Reading a nanobody interface, swap by swap

The target is an RNA-binding S4 domain-containing protein from the Terrabacteria group, possibly a single domain of it: MRVDKYLQISQLVRRRVMAQRLCDAGRIQINERRAKPAAPVAVGDVLDVNLGERRLRVRVLHLPASPREAARTAPFEILDQERTGRWP

The starting binder is a nanobody of 121 residues: QVQLVESGGGLVQAGGSLRLSCAASGFTVSNSSMHWYRQAPGKEREWVAAIIVEGDEPHYADSVKGRFTISRDNAKNTVYLQMNSLKPEDTAVYYCNVVVRLGKFKTKEYWGQGTQVTVSA

The two are predicted to dock like this:
């Protein structure tokens, strides 16, 4: 599954176009390597996701076949996160 | 130091059962998701199962779902893979795997040495 689709279907990013833009901006890494939008994702991969105001490191647990499956079963676990929000 | 040691592999006839163990040291198994992978000769390593921290929720590859059960024993710092209804296609070296948090946005992946499972017709 492409990382841009995975980010959208797992609800880490709302729109696929936004996921593609994050990849192009170097804000998405797979296993500590910058990922193109088409880069493949496998279960067990570690993703770094920089959303600007929020940064996540996740481990892929499941590749959902549909948005309903993604909503029912957690597609990843959070290994670390931080908020770079303006203020506490 | 983080170490994973698999055991419980062996030779078994098709339809048989084995229980694999992954003994962990240098971290607490209840604090990290634990994974099993396998690699058959001449094939790429494939994911088999995971047990996640949240509620000990198990996840399985479609090829093993309903036949394999992952569990953990926090008192023994050990993860298990119960393999039932084994098929020749399950023949592989089985690896335990973990990603451990070492610091803020710093993680490291660890593998065990593997244990051989051979399923004869």
């Amino acid at each position: 599954m492409r990382v841009d689709k995975y980010l959208q279907i797992s609800q880490l990013v709302r729109r696929r176009v936004m996921a593609q833009r994050l990849c192009d901006a170097g804000r998405i890494q797979i296993n500590e390597r910058r990922a193109k939008p088409a880069a493949p994702v496998a279960v067990g991969d570690v993703l770094d996701v920089n959303l600007g105001e929020r940064r996540l490191r996740v481990r892929v647990l499941h590749l959902p076949a549909s948005p309903r499956e993604a909503a029912r079963t957690a597609p990843f676990e959070i290994l670390d996160q931080e908020r770079t929000g303006r203020w506490p | 130091q983080v170490q994973l040691v698999e055991s419980g592999g062996g030779l078994v006839q098709a339809g048989g059962s084995l229980r694999l163990s992954c003994a962990a040291s240098g971290f607490t198994v209840s604090n990290s998701s634990m994974h099993w992978y396998r690699q058959a000769p001449g094939k790429e390593r494939e994911w088999v199962a995971a047990i996640i921290v949240e509620g000990d929720e198990p996840h399985y590859a479609d090829s093993v779902k309903g036949r394999f059960t992952i569990s953990r024993d926090n008192a023994k710092n050990t993860v298990y893979l119960q393999m039932n209804s084994l098929k020749p296609e399950d023949t592989a070296v089985y690896y335990c795997n973990v990603v451990v948090r070492l610091g803020k946005f710093k993680t490291k992946e660890y593998w065990g040495q593997g244990t051989q499972v051979t399923v004869s017709a």

Numbering runs sequentially along each chain, without an antibody scheme. Nothing here was measured: every structure and outcome is a computed prediction.

The site lies on target strands carrying V46, R55 to R59, E77 and L79 to E82, edged by loop residues such as V43, L61 and H62. The binder's CDR3 lays F105 across these strands, while its R101, K104 and E109 form salt bridges with target D80, E82 and R59. Binder S33 in CDR1 hydrogen-bonds to target E77, and binder I52 in CDR2 rests on target L61. All swaps are in the binder, and each mutant is compared with the parent, the best design so far.

What does I52->L + V99->L + T107->H do? This mutant is superior by the score. Binder L52 keeps target L61 and adds E77. In CDR3, L99 stays on target R59 but loses V46, while H107 preserves the hydrogen bond to target R57 and now packs on L79. The wider reach may help, though no swap is isolated. All three are carried forward.

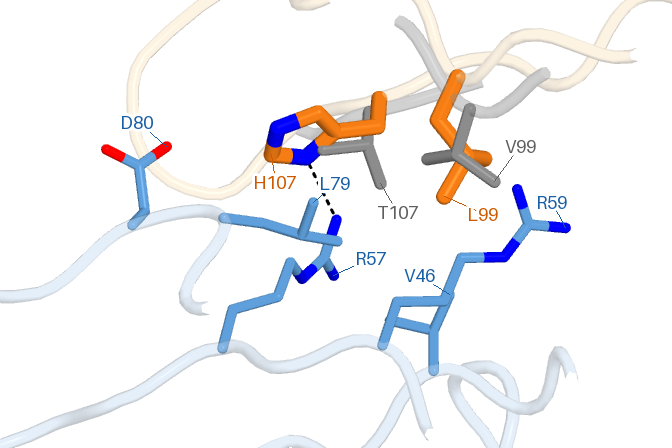
T107->H and V99->L near target V46, R57, R59 and L79, with old side chains gray, new ones orange and target residues blue. These views use one predicted model apiece and draw its polar contacts as dashes; the text goes by what most predictions agree on, which may be fewer bonds.

How does L52->H + F105->Q fare? It is strongly disfavored by the calculation, which finds no reliable pose. The parent's F105 lies against target R55 to R57 and D80 to E82, with backbone hydrogen bonds to R57 and D80. Glutamine lacks its broad nonpolar face, and histidine puts a polar ring by target L61; either could be responsible.

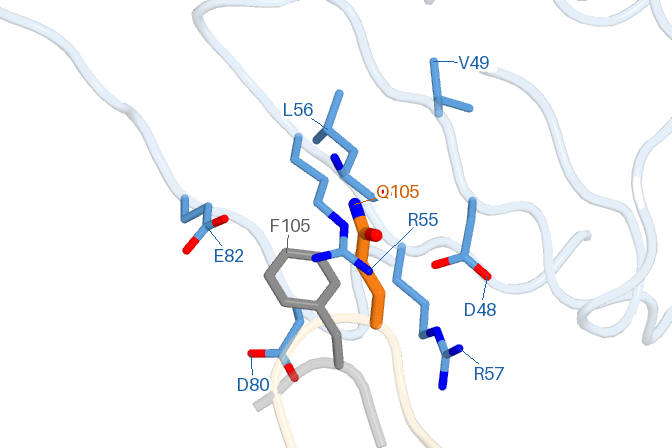
F105->Q on the parent's pose, among target R55, L56, R57, D80 and E82.

What about D56->N + G103->R + K104->R? The set is predicted to be tolerated, with no real change, so the parent stays. Binder position 56 in CDR2 has no lasting contact either way, and position 103 in CDR3 only grazes target D80. R104, still positive, keeps the bridge to target E82 but loses the packing there. Binder K106 gains a bridge to target E32, without evident benefit.

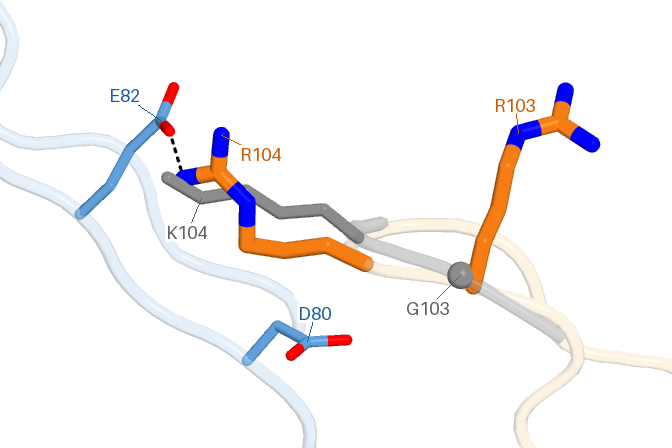
K104->R and G103->R beside target D80 and E82.

Where does L52->A + L99->R + R101->M lead? The mutant is far inferior by the score and cannot be placed with confidence. There are several suspects: alanine shortens the side chain covering target L61, R99 brings positive charge toward target R59, and neutral methionine cannot bridge to target D80.

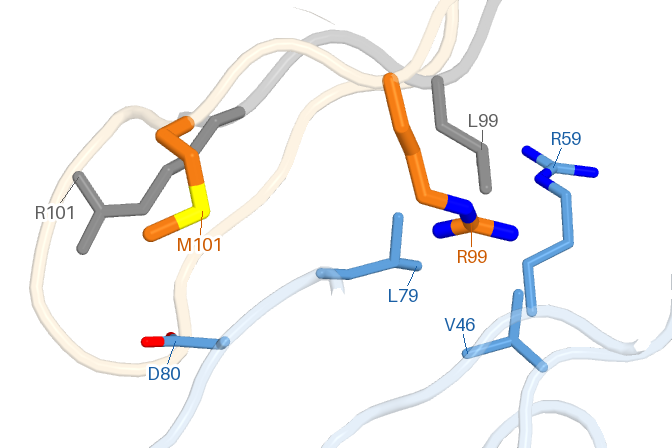
L99->R and R101->M with target V46, R59, L79 and D80.

What follows from V29->F + E54->I + K104->R? It is favored by the calculation and becomes the parent. Binder positions 29 in CDR1 and 54 in CDR2 have no steady hold on the target, before or after. R104 again bridges to target E82, and binder L99 now packs on target V46. Since K104->R was also in the unchanged mutant, the other swaps may act indirectly, but the contacts do not settle it.

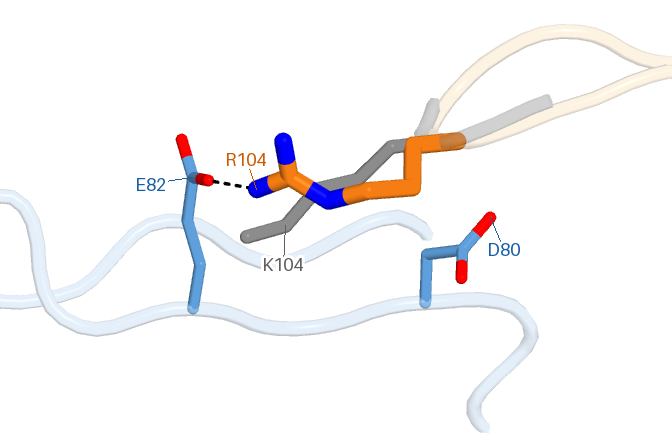
K104->R next to target D80 and E82.

And L52->R + L99->F? The pair is predicted to be very damaging, leaving no dependable pose. The parent's L99 sits among target V46, R59 and L79, where a rigid ring may not fit. Arginine at binder position 52 might seem to suit target E77, but it also replaces the nonpolar partner of target L61.

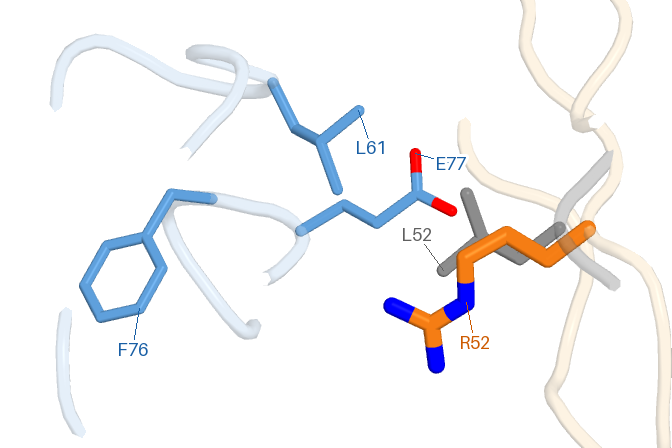
L52->R on the parent's pose, near target L61, F76 and E77.

What happens with H35->T + L99->T? The calculation heavily disfavors it and settles on no clear pose. In the parent, CDR1's H35 both packs on and hydrogen-bonds to target R59, which binder L99 also touches. Threonine is shorter than either, so the pair plausibly leaves that arginine and its nonpolar neighbors uncovered.

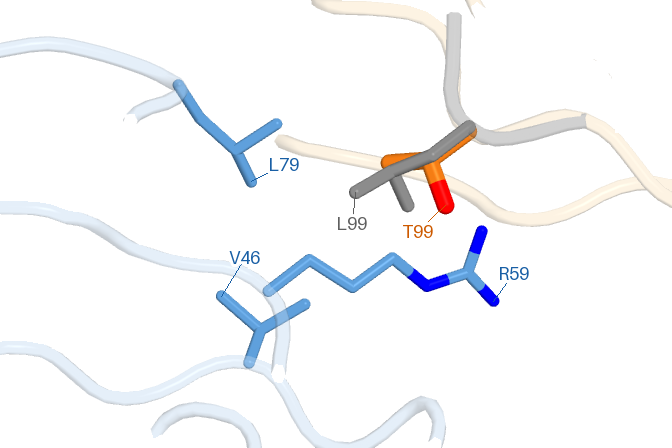
L99->T on the parent's pose, with target V46, R59 and L79.

How is S33->N + H59->Y judged? It is much inferior by the score, and its placement is uncertain. The parent's S33 hydrogen-bonds to target E77, while its H59, in CDR2, lies on target L61 and H62 and hydrogen-bonds to the latter. Both replacements can form hydrogen bonds, but being longer they may miss the geometry.

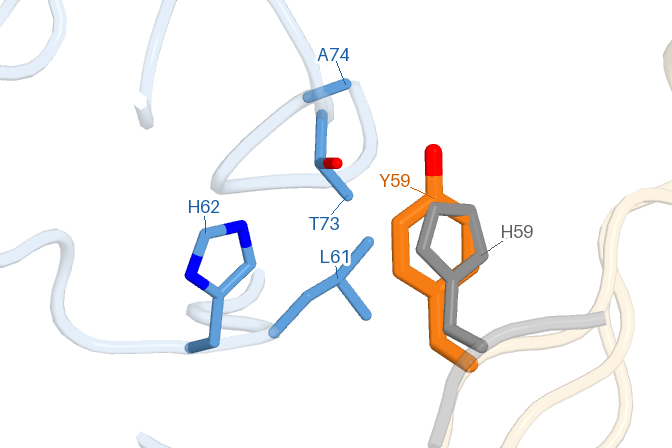
Binder H59->Y beside target L61, H62, T73 and A74.

What comes of N31->K + R104->K + H107->Y? This mutant is disfavored by the calculation. Binder position 31 in CDR1 still has no stable contact, and K104 bridges to and packs on target E82. Y107 packs on target R57 and L79 and hydrogen-bonds to the L79 backbone, but gives up the hydrogen bond to R57. That trade may be a poor one, although the other swaps could contribute.

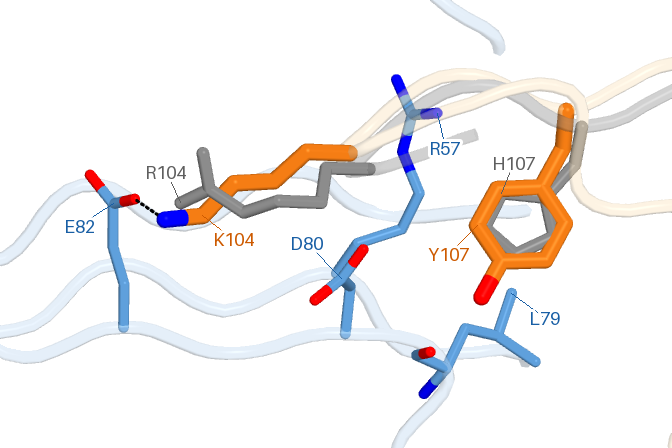
H107->Y and R104->K with target R57, L79, D80 and E82.

What is the effect of S33->T + G103->Q? It is predicted to be damaging. Yet binder T33 keeps the hydrogen bond to target E77 and adds packing, Q103 merely brushes target D80, and binder R104 gains a hydrogen bond to the backbone of target Q81. These contacts do not explain the decline, a reminder that added contacts need not mean a better design.

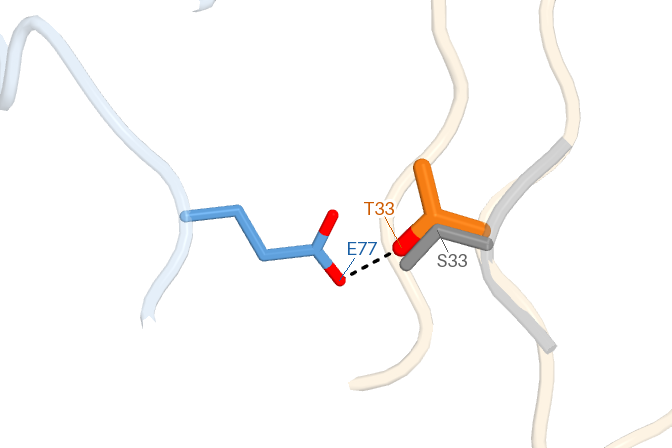
S33->T beside target E77.

How does H107->V + E109->M compare? It is markedly inferior by the score, with no trustworthy pose. Valine's side chain cannot hydrogen-bond to target R57, and methionine cannot supply CDR3's salt bridge to target R59. The likely lesson is that these arginines want polar partners as well as packing.

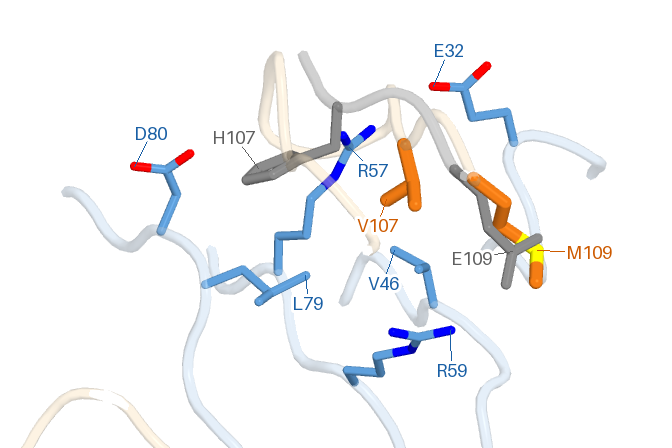
H107->V and E109->M on the parent's pose, near target V46, R57, R59 and L79.

What does the model make of L52->H + R101->H + F105->D? It predicts severe damage and offers no firm pose. Histidine, short and mostly neutral, is a doubtful replacement for the arginine bridging to target D80. D105 exchanges a ring for negative charge near target D80 and E82, and L52->H again alters the contact with target L61. Any of these could matter.

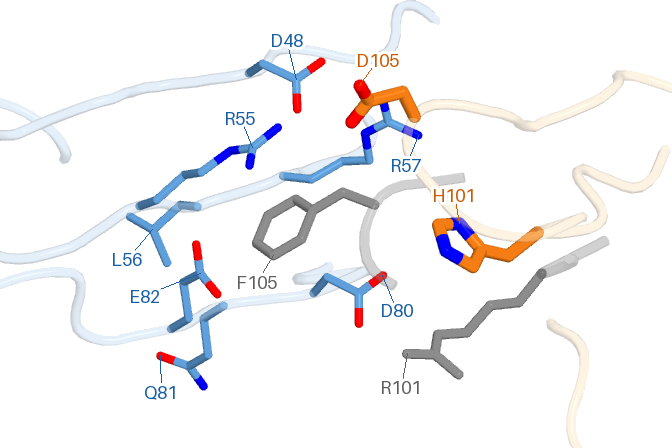
F105->D and R101->H on the parent's pose, among target R55, R57, D80 and E82.

Now, what of L99->P + K106->S? The mutant is strongly disfavored by the calculation, and it docks differently. Binder position 99 leaves target V46, R59 and L79 for L61 and A74, while position 106 in CDR3 goes from skimming target R57 to skimming I78. Proline restricts the backbone and lacks an amide hydrogen, so it may reshape the loop.

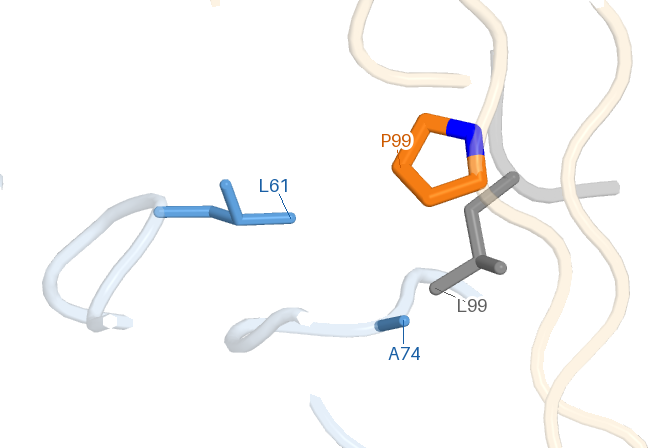
L99->P near target L61 and A74, with the parent laid onto the mutant's pose.

Where does S33->D + V53->R + L99->R land? It is far inferior by the score, without a convincing pose. Binder D33 would face the like charge of target E77, and binder R99 that of target R59, so repulsion is a reasonable guess. Binder position 53 in CDR2 hardly reaches target E77 in the parent, and the arginine's role there is unknown.

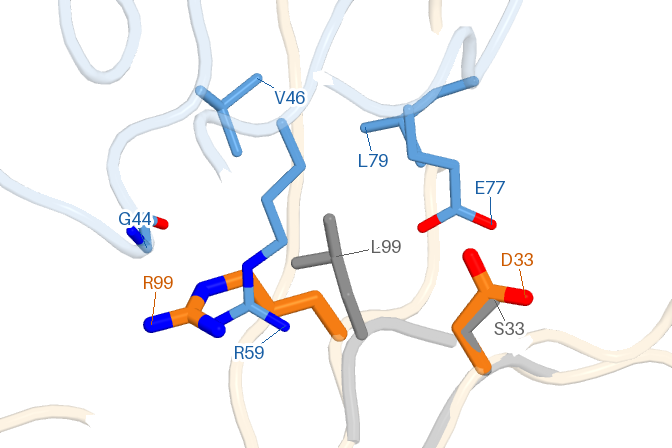
L99->R and S33->D on the parent's pose, with target V46, R59, E77 and L79.

What results from S33->Y + L52->R + F105->M? The combination is predicted to be highly damaging. Binder Y33 packs on target L61 and E77 but forfeits the hydrogen bond, R52 has no lasting contact, and binder H59 loses its hydrogen bond to target H62. M105 retains the backbone bonds but no longer packs on target L56 and R57, suggesting that a flexible chain covers less than the ring.

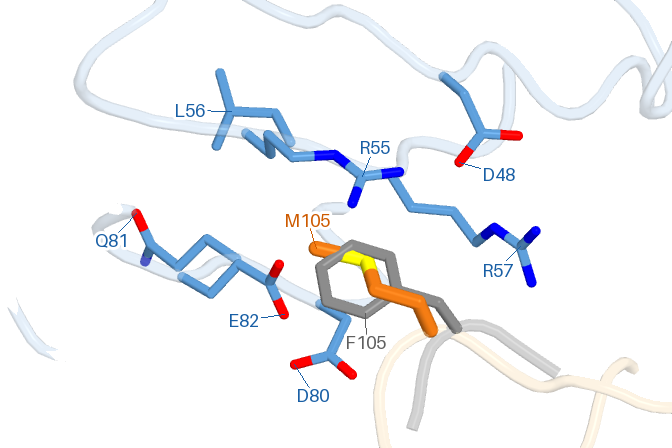
F105->M among target R55, L56, R57, D80, Q81 and E82.

And if the swaps are S33->A + H59->R + R101->H? The calculation sharply disfavors them and leaves the pose unresolved. Alanine removes the hydroxyl that bonds to target E77, arginine changes the shape and charge facing target H62, and histidine probably loses the bridge to target D80. The blame cannot be divided.

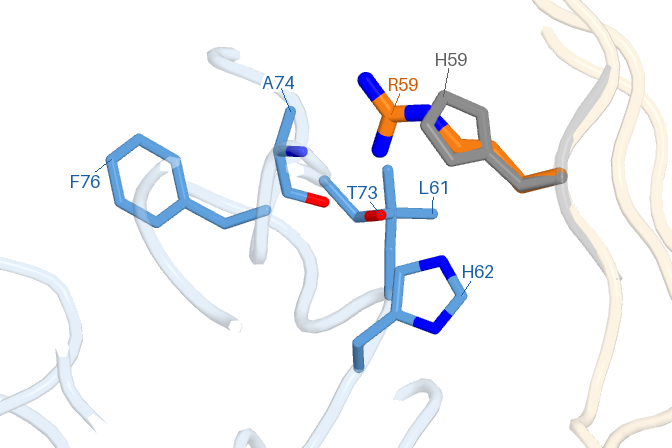
Binder H59->R on the parent's pose, near target L61, H62, T73 and A74.

What does V53->Y + G103->R bring? It is predicted to be advantageous, and both swaps are kept. Like the residues they replace, Y53 only brushes target E77 and R103 only brushes target D80. Binder R104 gains the hydrogen bond to the target Q81 backbone, but so it did in the disfavored S33->T + G103->Q mutant. The contacts leave this gain unexplained.

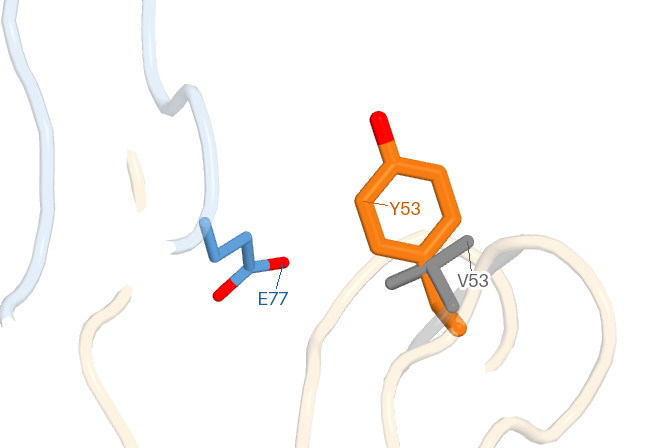
V53->Y beside target E77.

This mutant is the best overall, far superior to the start by the score and with a confidently modelled interface. It carries V29->F + I52->L + V53->Y + E54->I + V99->L + G103->R + K104->R + T107->H.

Its sequence is: QVQLVESGGGLVQAGGSLRLSCAASGFTFSNSSMHWYRQAPGKEREWVAAILYIGDEPHYADSVKGRFTISRDNAKNTVYLQMNSLKPEDTAVYYCNVLVRLRRFKHKEYWGQGTQVTVSA

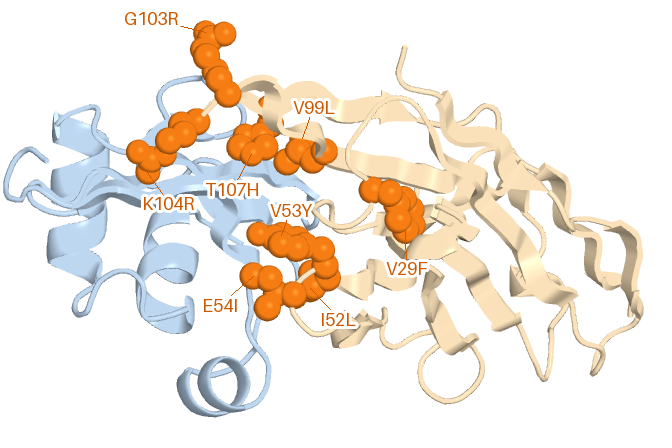
The whole final complex, with the target pale blue, the binder pale orange and side chains that differ from the start as orange spheres.

So what does this target want? Because swaps always come in groups, the preferences are inferences. The predictions favor an aromatic ring at binder position 105, spanning the target strands, and medium aliphatic side chains at 52 and 99, with leucine covering target L61 from the first and V46, R59 and L79 from the second.

Around these they favor matched polar partners. Binder H35, N97 and E109 meet target R59, and binder H107 meets target R57. Binder S33 bonds to target E77, and binder H59 to target H62. Positive side chains at binder positions 101 and 104 pair with target D80 and E82.

The predictions argue against polar, charged or very small residues at binder positions 52 and 99, a ring or proline at 99, replacing S33 or F105, and removing the charges at 101 and 109. They leave most room for change at the margins, at binder positions 29, 53, 54, 56 and 103.